# Substitutions in a nanobody designed against acylphosphatase

Target, acylphosphatase: MQLELKRDGKKMVQVKVRIYGSVQGVFFRHSARKEAERLGLTGWVRNSDDGSVEAIAEGSKDKLEEFVAWCKKGPTAAEVEKVQVEWNEADENLERFEIV

Starting nanobody, numbered sequentially along its chain: EVQLVESGGGLVQPGGSLRLSCAASGYTGGIIFMGWYRQAPGKGREFVAAIIGNNRPKYADSVKGRFTISRDNSKNTVYLQMNSLRAEDTAVYYCAADDPRSIHDAYWGQGTQVTVSS

Structure prediction before any mutation:
Amino acid sequence: MQLELKRDGKKMVQVKVRIYGSVQGVFFRHSARKEAERLGLTGWVRNSDDGSVEAIAEGSKDKLEEFVAWCKKGPTAAEVEKVQVEWNEADENLERFEIV
Amino acid sequence: EVQLVESGGGLVQPGGSLRLSCAASGYTGGIIFMGWYRQAPGKGREFVAAIIGNNRPKYADSVKGRFTISRDNSKNTVYLQMNSLRAEDTAVYYCAADDPRSIHDAYWGQGTQVTVSS
């Protein structure tokens, strides 16, 4: 028997995103955390050594789709060129949204 | 560590002008973004303006045409010239910087109050 994590009566899922462009040092991580908090998502965001921003978020599918759409734009100072998206089953150890 | 110190806030009538300054000190070599956020009572911080490198300004739509950001690299200082001020511009204005190498959130100053009132 599999237990499914739920929030607000909806199945919990996970998304991984990798965000390319002029995206580091432009408040992307801060802004992503604020957006994830607004959407009720848990997870994390970081700068990667290749110049990309990488995030994992968990929550309901519709809220995660909003988060992905936001990532394609980013904060005003960012210039997003490409977002890679991968959908996964939720991980039970994510309690808040953090910059790591 | 980076420290940011704002100055230039005050009380002004609608239609007036103020110029904010933010001086950066400490280890500033990796910072390419310096800018301003503001926080009105009961609201979160919102983006106002930033300068990327020496000459790439960015503005929130609500301030375009009224506010101008500039940077003096010899003094590690950014300026925000605020013209045609409105009551809705009333807020604490925070200088902000992002260091891409840091695992912390953004760097913030202590804030400077701007009040636009008749």
């Amino acid at each position: 028997m599999q237990l499914e994590l739920k929030r607000d009566g909806k199945k919990m899922v996970q998304v991984k995103v990798r965000i390319y462009g002029s995206v580091q040092g432009v408040f992307f991580r801060h802004s992503a955390r604020k957006e994830a908090e607004r959407l009720g998502l848990t997870g994390w965001v970081r700068n990667s050594d290749d110049g990309s921003v990488e995030a994992i978020a968990e929550g309901s599918k519709d809220k995660l789709e909003e988060f992905v759409a936001w990532c394609k734009k980013g904060p005003t100072a960012a210039e997003v060129e490409k977002v890679q998206v991968e959908w996964n089953e939720a991980d039970e150890n994510l309690e808040r949204f953090e910059i790591v | 560590e980076v420290q940011l110190v704002e100055s230039g806030g005050g009380l002004v009538q609608p239609g007036g002008s103020l110029r904010l300054s933010c001086a950066a000190s400490g280890y500033t070599g990796g910072i390419i973004f310096m800018g301003w956020y503001r926080q009105a009572p009961g609201k979160g911080r919102e983006f106002v303006a930033a300068i990327i490198g020496n000459n790439r300004p960015k503005y929130a739509d609500s301030v375009k045409g009224r506010f101008t950001i500039s940077r003096d690299n010899s003094k590690n200082t950014v300026y925000l010239q605020m013209n045609s001020l409105r009551a809705e511009d009333t807020a604490v204005y925070y200088c902000a910087a992002d260091d891409p190498r840091s695992i912390h959130d953004a760097y913030w100053g202590q804030g400077t109050q701007v009040t636009v009132s008749s």

All structures and binding effects described here are computed predictions, not experimental measurements.

## Leucine in place of Ala97, glutamate in place of Asp98, isoleucine in place of Asp105

These nanobody substitutions are predicted to weaken binding greatly, and no reliable pose emerges. In the starting design, CDR3 residue Asp98 hydrogen-bonds to the backbone of target Val26 and Phe27 and forms a salt bridge with target Arg29. Asp105 engages target His30 and Arg33, while Ala97 only grazes target Phe27. Disturbing both aspartates is a plausible cause, and the starting design remains the incumbent.

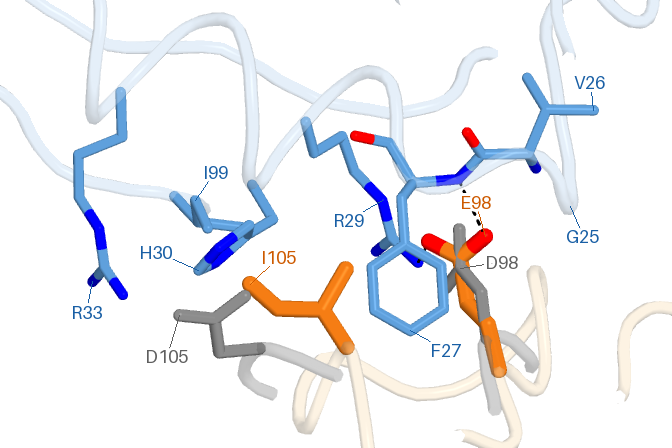
Glutamate in place of Asp98 and isoleucine in place of Asp105 near target Phe27, Arg29, His30 and Arg33, with old side chains gray, new ones orange and target residues blue. Each close-up shows one of several predicted models, with close polar atoms joined by dashes; the description keeps to bonds found in a majority of the models.

## Leucine in place of Asp98, valine in place of Asp105

Predicted affinity decreases sharply, and the candidate cannot be placed with confidence. Neither hydrophobic side chain can accept hydrogen bonds or balance the target's arginines, which probably explains the loss.

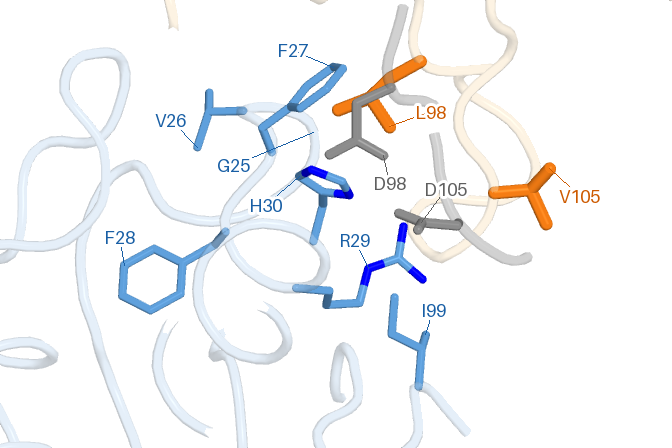
Leucine in place of Asp98 and valine in place of Asp105, overlaid on the incumbent's pose near target Phe27, Arg29 and His30.

## Leucine in place of Ile32, threonine in place of Ile103

This pair is predicted to strengthen binding, and the candidate becomes the incumbent. In CDR1, Ile32 brushes target Gln24 and Gly25, whereas Leu32 has no lasting contact. The smaller, more polar Thr103 rests against target Val100, as isoleucine does. Nanobody Phe33 shifts from target Val26, Phe27 and Ala77 to Gly25. These contacts do not readily explain the gain.

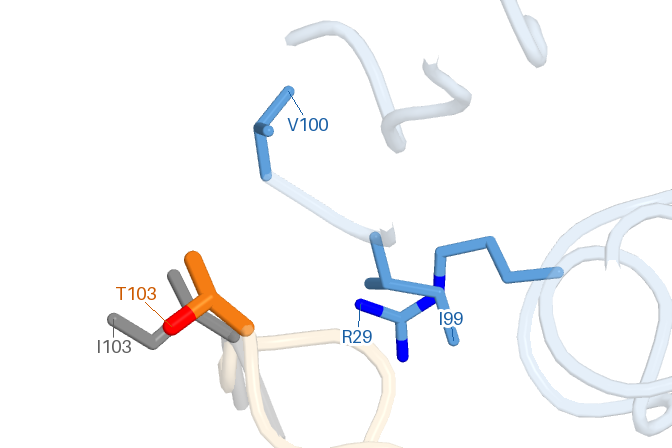
Threonine in place of Ile103, with target Arg29, Ile99 and Val100.

## Tyrosine in place of Ile52, asparagine in place of Asp98

A large decrease in affinity is predicted, with no dependable pose. Ile52, in CDR2, lies against target Val26, where tyrosine may be too bulky. Asparagine keeps the size of Asp98 but lacks the charge that pairs with target Arg29. Either change could be responsible.

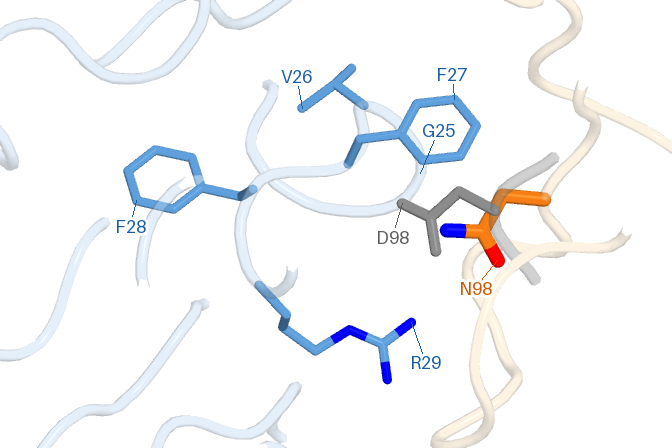
Asparagine in place of Asp98, with target Gly25 through Arg29.

## Leucine in place of Gly35, serine in place of Asp99

The candidate is predicted to weaken binding and is set aside. Leu35 packs against target Val26 and Phe27, where glycine only skims Phe27, and Ser99 keeps the backbone hydrogen bond to target Arg29. Elsewhere, nanobody Asp105 leaves target Ile99, and Trp108 moves from target His30 to Phe27. The added bulk may displace neighbors, or the lost charge near Arg29 may matter.

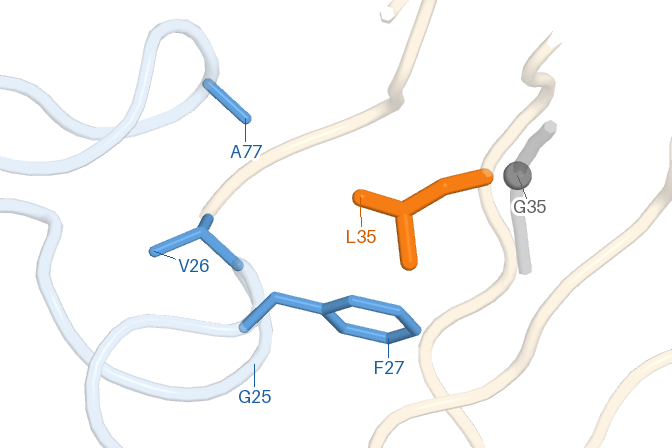
Leucine in place of Gly35, with target Gly25, Val26, Phe27 and Ala77.

## Asparagine in place of Ser102, leucine in place of Ala106

Predicted affinity is essentially unchanged, so the incumbent stays. Asn102 preserves the backbone hydrogen bond to target Arg29, and Leu106, like alanine, contacts target Phe27 and His30. Nanobody Tyr37, Phe47 and Ala50 gain packing against Phe27, but Ala96 loses it, and Asp98 loses its contact with target Gly25 and its bond to Val26. These changes may cancel.

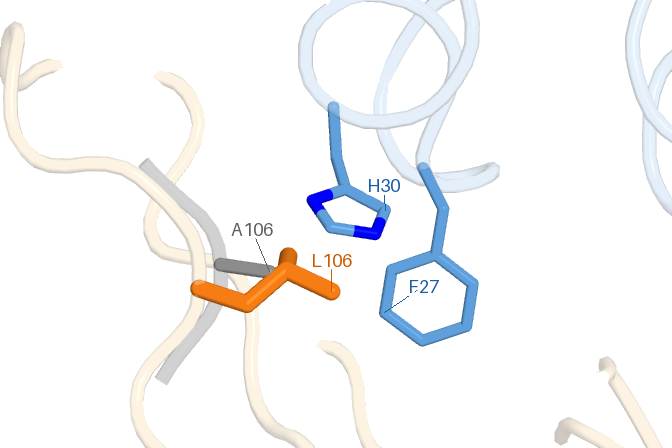
Leucine in place of Ala106, with target Phe27 and His30.

## Glycine in place of Phe33, proline in place of Asp99, glutamate in place of Pro100

Predicted affinity increases, and all three substitutions pass into the new incumbent. Gly33 gives up firm packing against target Gly25, which nanobody Leu32 now supplies, and Tyr37 gains contact with target Phe27. Pro99 and Glu100 retain the backbone hydrogen bonds to target Arg29 and Asn47, respectively, although position 100 no longer packs against Gly25. Nanobody Arg56 trades its salt bridge with target Glu79 for a hydrogen bond to Ser22. Proline may stiffen CDR3 usefully, but no single substitution can be credited.

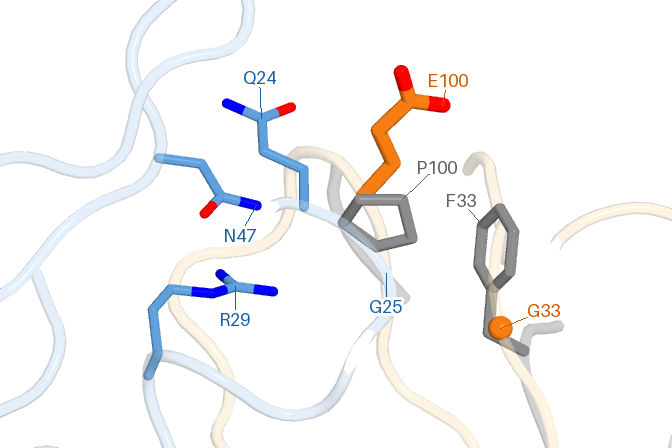
Glutamate in place of Pro100 and glycine in place of Phe33, with target Gln24, Gly25, Arg29 and Asn47.

## Arginine in place of Asp98 and of Pro99

The two arginines are predicted to weaken binding severely, leaving no credible pose. In the incumbent, Asp98 bonds to the backbone of target Gly25, Val26 and Phe27, and both positions engage target Arg29. Positive charges here would probably repel that arginine and fit poorly against the loop.

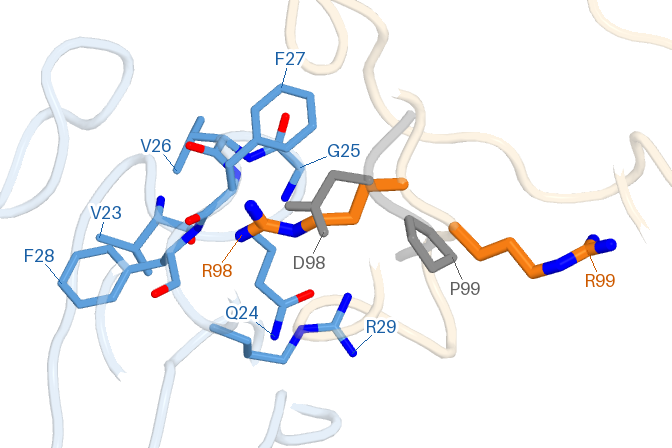
Arginine in place of Asp98 and of Pro99, overlaid on the incumbent's pose near target Val23 through Arg29.

## Phenylalanine in place of Leu32, glutamate in place of Asp98

Affinity is predicted to decrease substantially. Glu98 nevertheless keeps aspartate's backbone bonds and its salt bridge with target Arg29, and nanobody Arg56 returns from target Ser22 to Glu79. Phe32 only brushes target Gly25, whereas leucine packs against both Gln24 and Gly25. Poorer packing or strain from the longer acid may contribute, but the contacts hardly account for so large a loss.

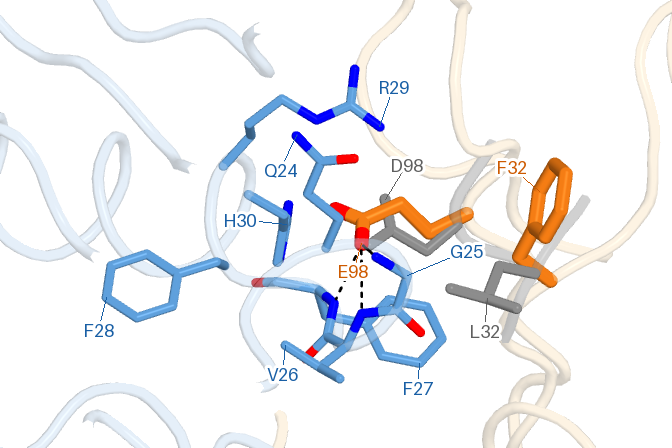
Glutamate in place of Asp98 and phenylalanine in place of Leu32, with target Gln24 through His30.

## Leucine in place of Pro57, valine in place of Ala106

Together these are predicted to strengthen binding, and both are carried forward. Position 57, in CDR2, has no persistent target contact with either residue. Val106 reaches target Phe27 and His30, whereas alanine in the incumbent reaches only Phe27. Nanobody Arg56 loses its bond to target Ser22, and Asp98 its bond to target Gly25. Valine may fill the space better, though an indirect effect of Leu57 is also possible.

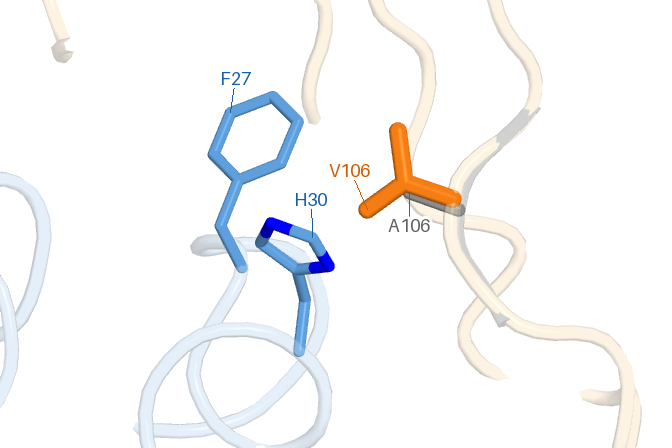
Valine in place of Ala106, with target Phe27 and His30.

## Glutamine in place of Asp98, glutamate in place of Asp105

Here predicted affinity decreases steeply, and the pose is uncertain. Glutamine removes the charge facing target Arg29, while glutamate keeps the charge facing target Arg33 but extends its reach. Both changes could upset closely spaced polar contacts.

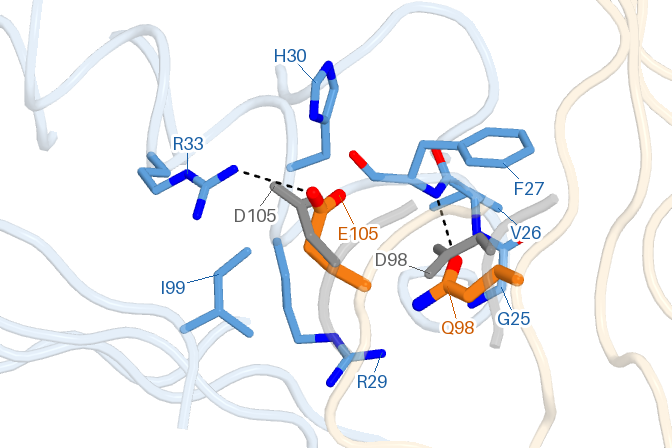
Glutamine in place of Asp98 and glutamate in place of Asp105, with target Phe27, Arg29, His30 and Arg33.

## Methionine in place of Gly35, isoleucine in place of Ala50

This candidate is predicted to weaken binding considerably. Both larger side chains turn marginal contacts into packing, Met35 against target Phe27 and Ile50 against target Phe27 and Ala77. However, nanobody Tyr37 loses Phe27, and Lys58 loses its salt bridge with target Glu79. The extra bulk seems to displace useful contacts, despite smaller gains at target Ser22, Gln24 and Gly25.

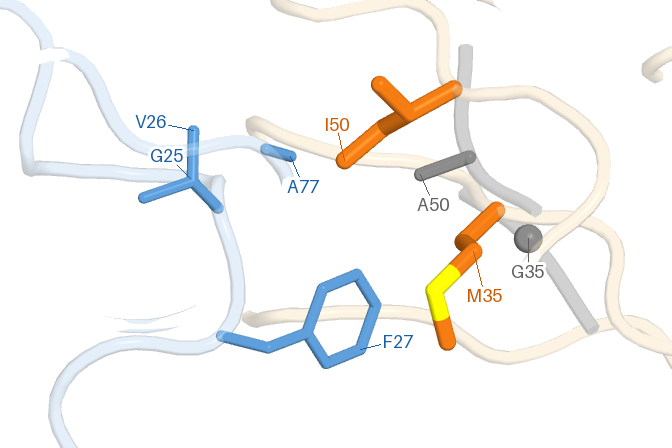
Isoleucine in place of Ala50 and methionine in place of Gly35, with target Val26, Phe27 and Ala77.

## Glutamate in place of Gly35, asparagine in place of Asp98, proline in place of Glu100

The predicted decrease in affinity is large, and no pose is trustworthy. Glu35 would bring a charge beside hydrophobic target Phe27, while Asn98 removes one from beside target Arg29. Proline is less suspect, since it supports the backbone bond to target Asn47 in earlier designs.

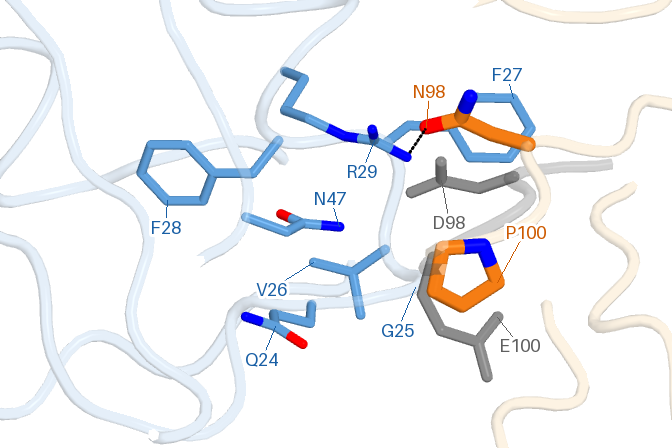
Asparagine in place of Asp98 and proline in place of Glu100, with target Gly25, Phe27, Arg29 and Asn47.

## Aspartate in place of Gly33, tryptophan in place of Lys58, phenylalanine in place of Thr103

These three are predicted to weaken binding markedly, with no well-defined complex. Tryptophan cannot reproduce the salt bridge from Lys58 to target Glu79. Asp33 adds charge near target Gly25 and Phe27, and Phe103 adds bulk at target Val100. Their effects cannot be separated.

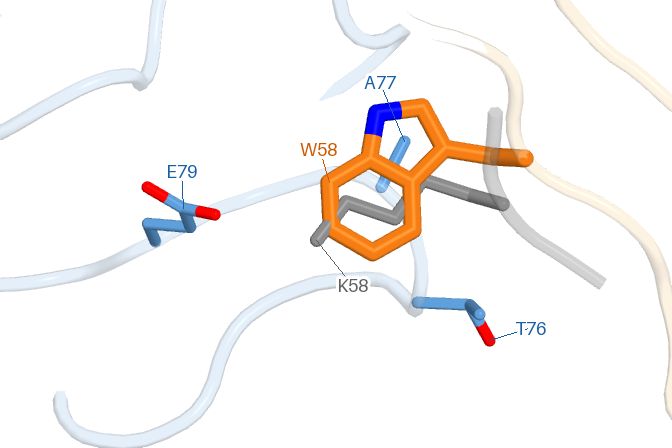
Tryptophan in place of Lys58, with target Thr76, Ala77 and Glu79.

## Aspartate in place of Gly33 and of Pro99

Predicted affinity decreases greatly, and the pose is unresolved. Aspartate at position 99 bonds to target Arg29 through its backbone in earlier designs, so suspicion falls more on Asp33. Its charge may be poorly accommodated beside target Gly25 and Phe27, or may repel the nanobody's nearby acids.

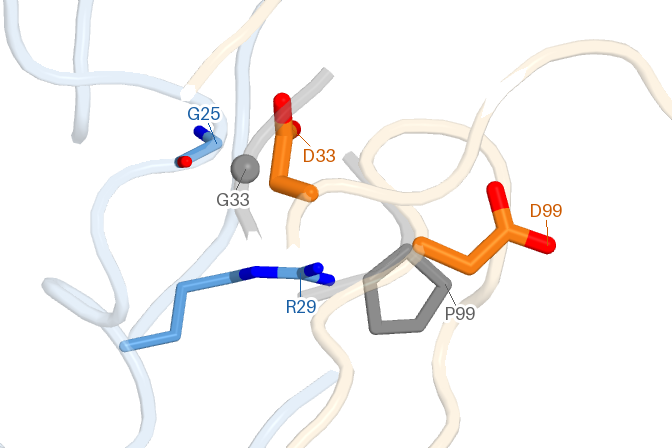
Aspartate in place of Gly33 and of Pro99, with target Gly25 and Arg29.

## Alanine in place of Met34, valine in place of Gly35, alanine in place of Pro99

Binding is predicted to weaken sharply, again without a reliable pose. Met34 and Gly35 have only slight contact with target Phe27. Alanine may leave a cavity in the nanobody's core, valine may crowd Phe27, and losing proline may loosen the segment that bonds to target Arg29.

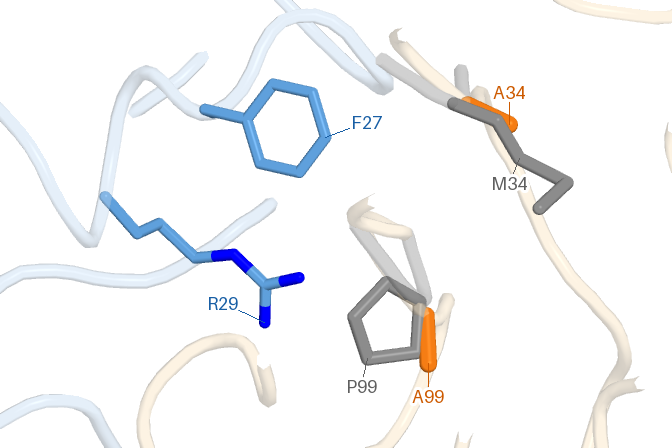
Alanine in place of Pro99 and of Met34, with target Phe27 and Arg29.

## The final design and what the target favors

The best design carries Leu32, Gly33, Leu57, Pro99, Glu100, Thr103 and Val106. Its interface is modelled with confidence, and its predicted affinity is far higher than that of the starting design.

Final nanobody: EVQLVESGGGLVQPGGSLRLSCAASGYTGGILGMGWYRQAPGKGREFVAAIIGNNRLKYADSVKGRFTISRDNSKNTVYLQMNSLRAEDTAVYYCAADPERSTHDVYWGQGTQVTVSS

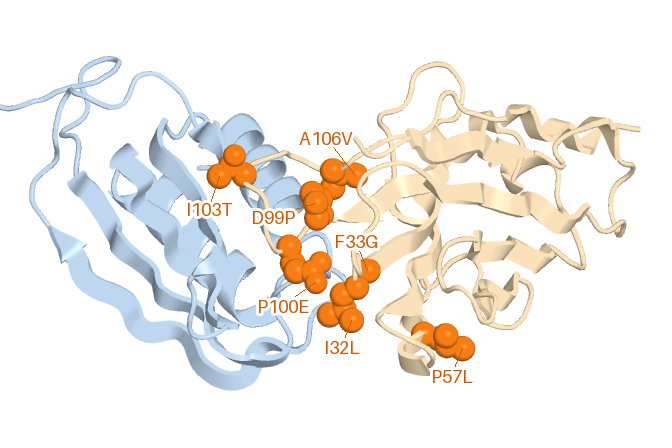
The final complex, with the target pale blue, the nanobody pale orange and side chains that differ from the start as orange spheres.

The predictions favor a short acid at nanobody position 98, bonded to the backbone of target Val26 and Phe27 and paired with Arg29. Every candidate replacing Asp98 fares much worse, although each also carries other substitutions. Asp105, facing target His30 and Arg33, and Lys58, facing target Glu79, likewise appear worth keeping.

Target Phe27 is the hydrophobic center, met by nanobody Tyr37, Ala96 and Val106, while Ile52, Phe47 and Thr103 cover target Val26, Thr76 and Val100, respectively. Positions 99, 100 and 102 hydrogen-bond through their backbones and each accept more than one side chain. The predictions argue against enlarging Gly35, placing an acid at position 33 or bringing positive charge near target Arg29. They favor modest hydrophobic packing that leaves the charged pairs intact.